Student: The target is the outer membrane lipoprotein carrier protein LolA from Methylophaga sp.

Its sequence is: MMSFANFFHSVLSTISFVRPKKLIILFMLIPALSHADEWNIKQLMTALAQVQTRHALFIERKSIALLTVPVESSGELIYTAPNHLVKRTLKPKRESMVLDEDTLNIELSTQQNLPIGGKQTSKKNYQLQLQDYPEIAVFIDSIRGTLAGDLPALQKNYQLSLIGNIDDWTLSLNPTNEKMQALVKNIDISGEHNAIHRIEINQTDGDSSLMLIEQKLTP

The starting nanobody, numbered sequentially along its chain, is: QVQLVESGGGPVEAGGSLRLSCAASGRTSFIRALAWFRQAPGKEREFLSVLKLKTNSTSIADSVKGRFTMSRDPAKITVYLQMNGLKPEDTAVYYCAASYTGAGSLLLSLSGYYDWGQGTQVTVSS

A model of the two together, with the target as the first chain:
Amino acid sequence: MMSFANFFHSVLSTISFVRPKKLIILFMLIPALSHADEWNIKQLMTALAQVQTRHALFIERKSIALLTVPVESSGELIYTAPNHLVKRTLKPKRESMVLDEDTLNIELSTQQNLPIGGKQTSKKNYQLQLQDYPEIAVFIDSIRGTLAGDLPALQKNYQLSLIGNIDDWTLSLNPTNEKMQALVKNIDISGEHNAIHRIEINQTDGDSSLMLIEQKLTP
Amino acid sequence: QVQLVESGGGPVEAGGSLRLSCAASGRTSFIRALAWFRQAPGKEREFLSVLKLKTNSTSIADSVKGRFTMSRDPAKITVYLQMNGLKPEDTAVYYCAASYTGAGSLLLSLSGYYDWGQGTQVTVSS
């Protein structure tokens, strides 16, 4: 039987998606920097910092440069300020990732049909320290810094740019040093006011991921 | 996964009209905008029009302004491209595309769109 360690390493190594889009855009810097009418980076980060909890559904689409079809998953996201994040993947396979400060706890679940009928669920647990996994830590820290509205933390490694308005904004994180540029091509985050509904991560190796996020409505 | 299915293409005589439709299905709740693009033989894919689903506002490329109009079915995630006064230069494959951002400058470029239909052929004879 193949070990879940192999599945786990596959999941960790596949933060990737590159669509071969020929980007023919002249990015025009629109003079949208007027404080009277515009939604600026400081205002965005302040609004994000006010959010204590987030509970959302997600769809994630990962593109690995060697694959012709993206890998898709879906589940739930739970954020509790400032450093607690839960990603509970429900499809195609159940996986729970709990990030508390710098400790990542991963639980993998698998169901299999028994030869005589019925089902068996097996669970495997792993605990990782982020400092031992710099390729993962980079992306987690970028997402946490954004969710927490932590402008100084993001500016350590990124030049930020913002387009759009309060109702439809996109924040771009562009790495400013060689260490980060070796891993991250760019990260784009979109939302409205303090709600995030899209995160796109483009890696330097050509892999990418797109996460679509929808706030969970409570009855 | 979002699926986009275009229909309504075909042959048409110069000066004629066609109405294209694009039906979105699957996980459509994440879609922020739907757009029309076209690609003539040997040319790059060209932006034509976009509709933002939250506001129903539309933008249309200058090259087709006054001849093409984009609209939406109010009851479902279906958008239309009404094409009037068709010319042989309008001969192309017409694509529907979905965006997950509402930021206007991204909606004008290919990089703002992540799901595409297979396209519908429009052929305008002289």

Tutor: Every structure and binding effect we discuss is computed, not measured.

Student: What does L110I do in the binder's CDR3 loop?

Tutor: L110 has no lasting contact with the target. The edit is predicted to be neutral, so the starting design remains the current lead. Isoleucine forms no steady contact either, which probably makes the swap unimportant.

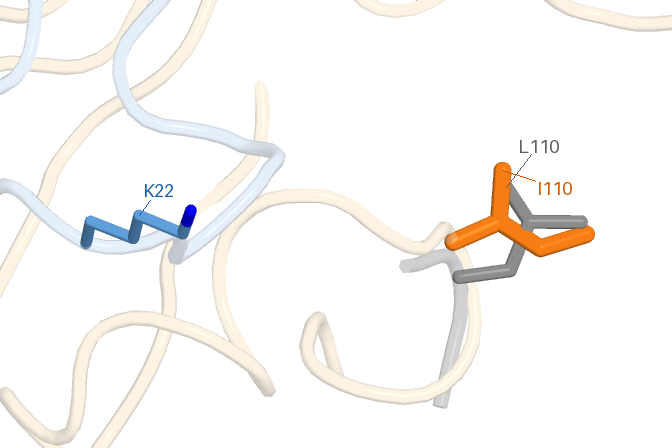
Binder edit L110I near target K22, with the old side chain gray, the new one orange and target residues blue. In every panel, a dashed line is a polar contact in that particular model; some don't hold up in repeat predictions, and the text doesn't count them.

Student: And L108P, nearby?

Tutor: L108 also lacks a consistent partner on the target. This candidate underperforms badly in silico and is dropped. It has no reliably predicted binding position. Proline restricts the backbone and removes an amide hydrogen, so it may distort CDR3.

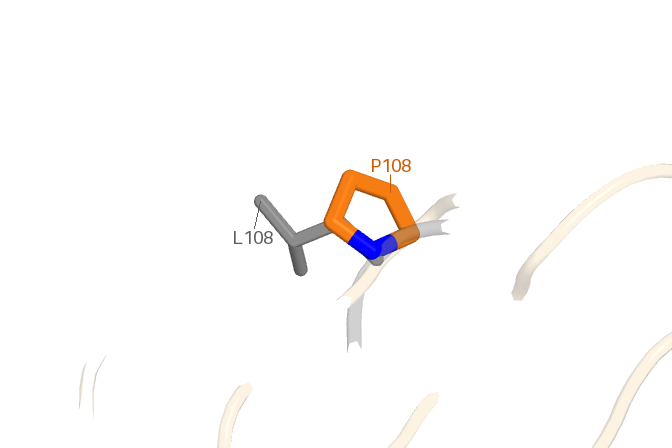
Binder edit L108P laid onto the earlier design's pose, with no target residue close enough to draw.

Student: What about S109T, between those two?

Tutor: S109 makes no persistent target contact. The edit is predicted to leave binding about the same and is not kept. Threonine finds no partner either, and its extra methyl group seems to be tolerated.

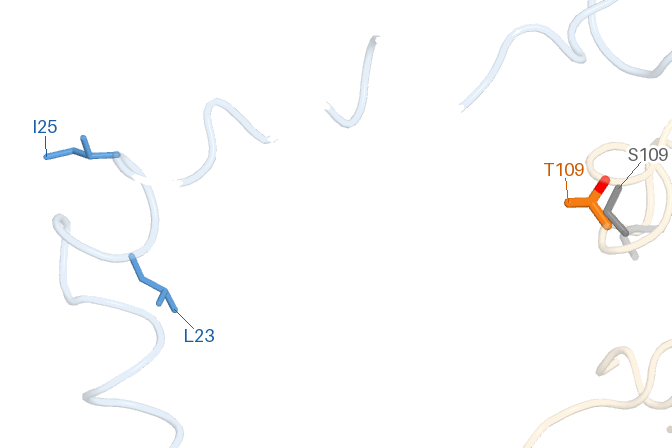
Binder edit S109T with target L23 and I25.

Student: How does S105M fare?

Tutor: S105, also in CDR3, just grazes target F27 and I163. The edit is predicted to diminish binding sharply, so serine stays. The candidate cannot be placed with confidence, perhaps because the long methionine lacks room.

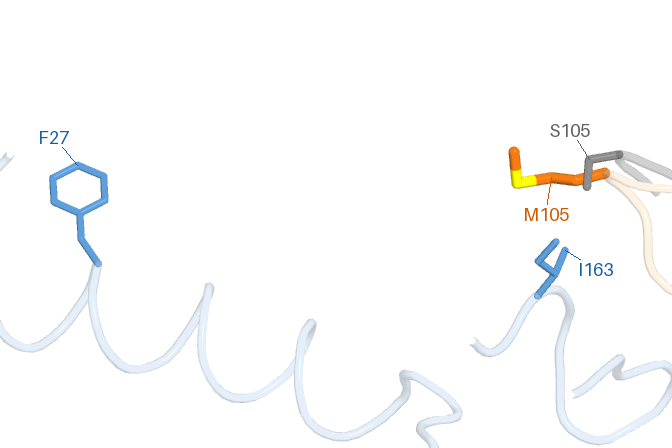
Binder edit S105M with target F27 and I163.

Student: Further along CDR3, what does Y114F do?

Tutor: Y114 hydrogen-bonds to target R198 and E200 and rests against E200 and L210, all on strands. The edit is predicted to be deleterious and is set aside. No dependable binding arrangement emerges. Phenylalanine keeps the ring but loses the hydroxyl, suggesting that this charged patch needs a polar partner.

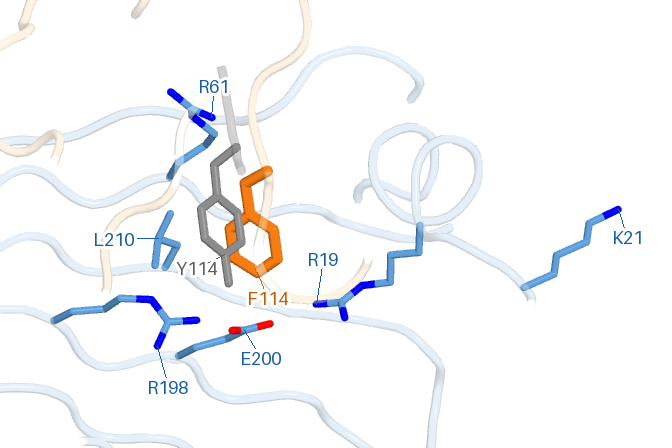
Binder edit Y114F with target R61, R198, E200 and L210.

Student: And Y114H at the same position?

Tutor: It replaces the same tyrosine, with its contacts to target R198, E200 and L210. This candidate outperforms by a wide margin in silico and becomes the current lead. H114 still hydrogen-bonds to E200 and lies against L210. It gives up the bond to R198, while its backbone gains one to target R61. A smaller ring that remains polar, unlike phenylalanine, may let the loop settle better while satisfying E200.

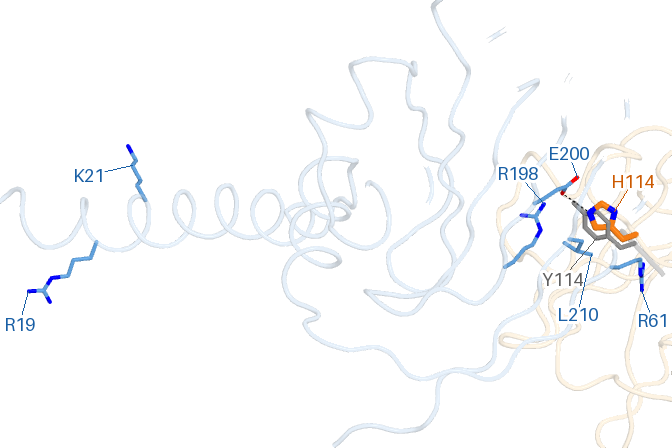
Binder edit Y114H with target R61, R198, E200 and L210.

Student: What does S105M do with H114 in place?

Tutor: In the current lead, S105 only brushes target I163. The edit is again predicted to be strongly deleterious and is discarded. The binding position is once more uncertain, so the apparent intolerance of methionine holds with either residue at 114.

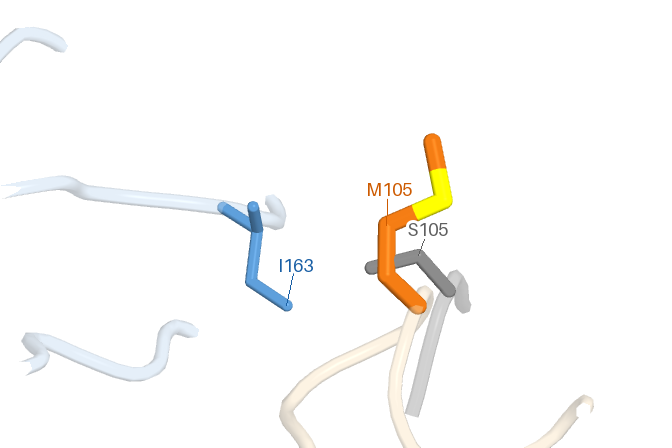
Binder edit S105M laid onto the earlier design's pose, with target I163.

Student: How about its neighbor, with L106F?

Tutor: L106 sits against target I163 and T170. The edit is predicted to be neutral, and leucine stays. Phenylalanine keeps those contacts and also reaches target D188. Either hydrophobic side chain seems to cover the patch, and a nonpolar ring probably gains little beside a carboxylate.

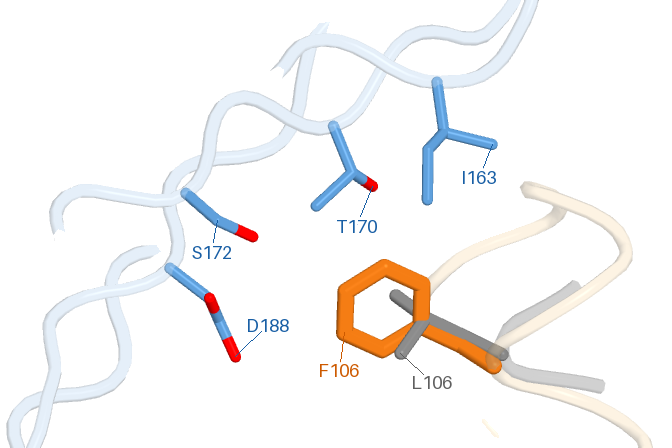
Binder edit L106F with target I163, T170, S172 and D188.

Student: What happens with G112Q?

Tutor: G112, in CDR3, has no stable contact with the target. The edit is predicted to boost binding, so the current lead now carries G112Q/Y114H. Glutamine hydrogen-bonds to target R198, and in CDR1, binder R27 gains a salt bridge with target E72. The benefit may come partly from the long polar side chain re-engaging the arginine that Y114H releases.

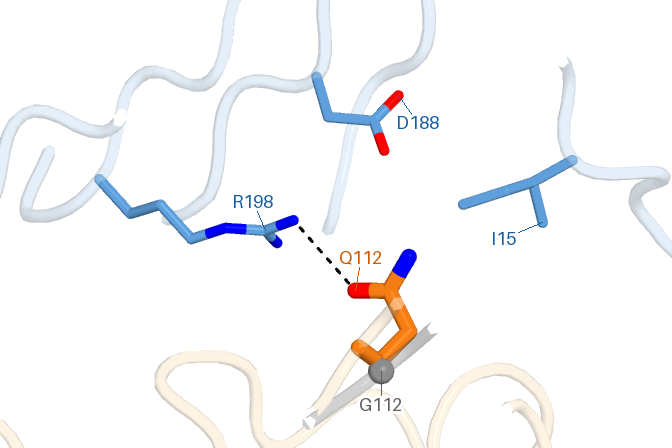
Binder edit G112Q with target I15, D188 and R198.

Student: And G102L, at another CDR3 glycine?

Tutor: The backbone of G102 hydrogen-bonds to D168 in a target loop. The edit is predicted to destabilize the complex severely and is not adopted. No trustworthy placement results. Leucine may crowd the acidic loop or disfavor a backbone shape that glycine allows.

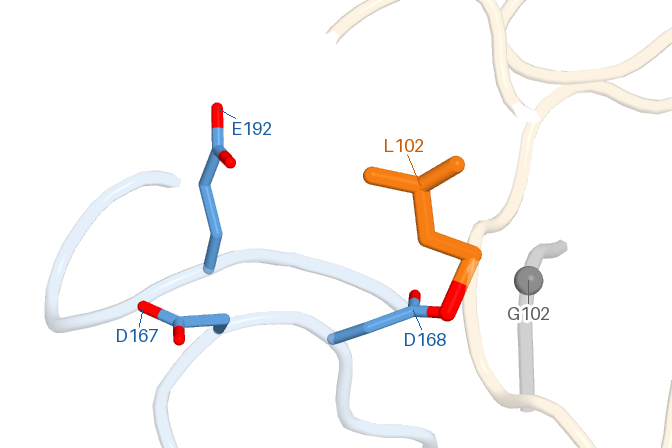
Binder edit G102L with target D167, D168 and E192.

Student: What about T101S, next door?

Tutor: T101 hydrogen-bonds to target T170. This candidate underperforms in silico, so threonine stays. Serine preserves that bond, but binder Q112 loses its bond to target R198. Threonine's methyl group may help hold CDR3 in shape.

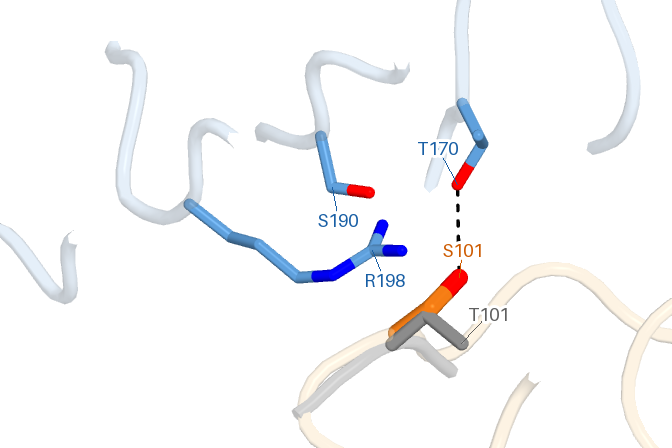
Binder edit T101S with target T170, S190 and R198.

Student: How does D115T compare?

Tutor: D115, at the end of CDR3, forms a salt bridge with target R61. The edit is predicted to diminish binding greatly and is dropped. Threonine scarcely reaches R61, and the binder shifts on the target, suggesting that the charge pair anchors it.

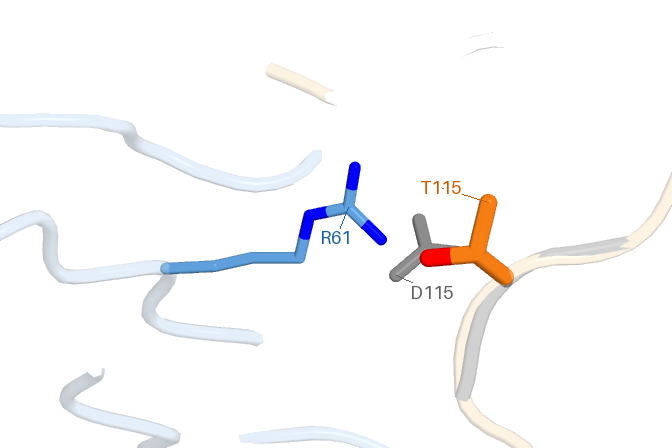
Binder edit D115T with target R61, the old binder laid onto the new pose.

Student: What does A103G do?

Tutor: A103, in CDR3, nestles against target I163. The edit is predicted to be highly deleterious, so alanine remains. Glycine loses that contact and only skims target D168. Removing the methyl group probably costs hydrophobic packing and loosens the loop.

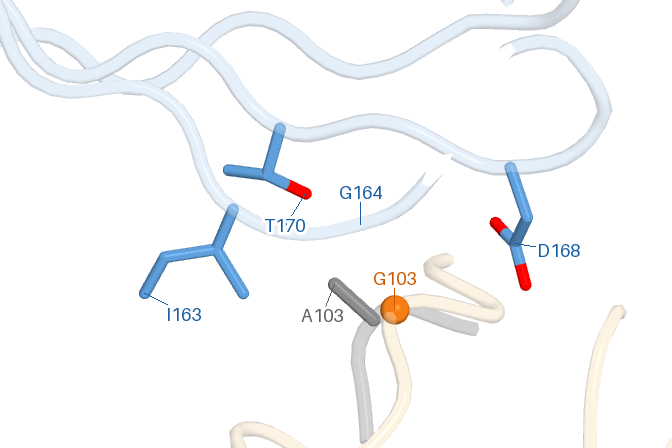
Binder edit A103G with target I163, G164, D168 and T170.

Student: And G102H?

Tutor: G102 again starts with its backbone bond to target D168. This candidate underperforms heavily in silico and leaves the current lead unchanged. Histidine keeps the backbone bond and adds hydrogen bonding and packing with D168, so the contacts do not explain the result. Taken with G102L, it suggests that glycine's size or backbone freedom matters here.

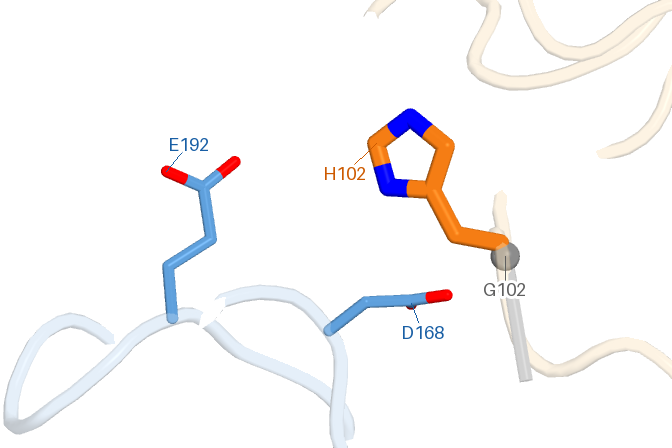
Binder edit G102H with target D168 and E192.

Student: Which design comes out best overall?

Tutor: The one carrying G112Q/Y114H, which far outperforms the start in silico, with moderate confidence in its predicted interface.

Its sequence is: QVQLVESGGGPVEAGGSLRLSCAASGRTSFIRALAWFRQAPGKEREFLSVLKLKTNSTSIADSVKGRFTMSRDPAKITVYLQMNGLKPEDTAVYYCAASYTGAGSLLLSLSQYHDWGQGTQVTVSS

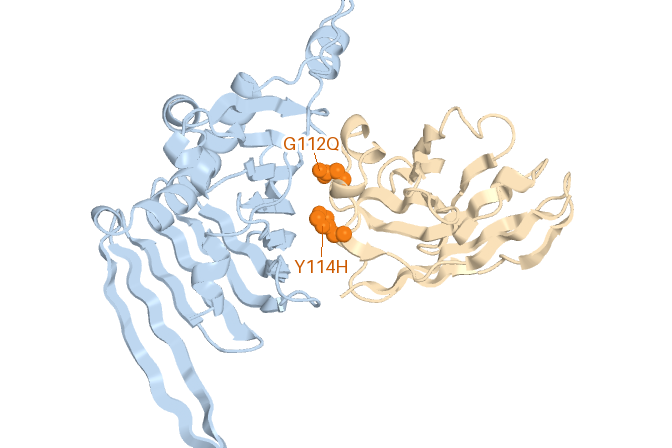
The whole final complex, with the target pale blue, the binder pale orange and the G112Q/Y114H side chains as orange spheres.

Student: So what does this target want from a binder?

Tutor: The predictions favor a CDR3 that meets the target's charged strand residues with polar partners: Q112 for R198, H114 for E200 and acidic D115 for R61. They also favor binder T101 against target T170, glycine at 102 beside target D168, and alanine at 103 with leucine or phenylalanine at 106 over target I163.

In the model, binder F30 and Y100 cover hydrophobic residues around target L212, while binder R27 and K54 pair with target E72 and E192, though no edit tests these.

Conservative edits at binder 109 and 110 appear neutral. The predictions argue against bulky residues at 102, methionine at 105, proline at 108, a nonpolar ring at 114, trimming the methyl group from 101 or 103, and removing the charge at 115.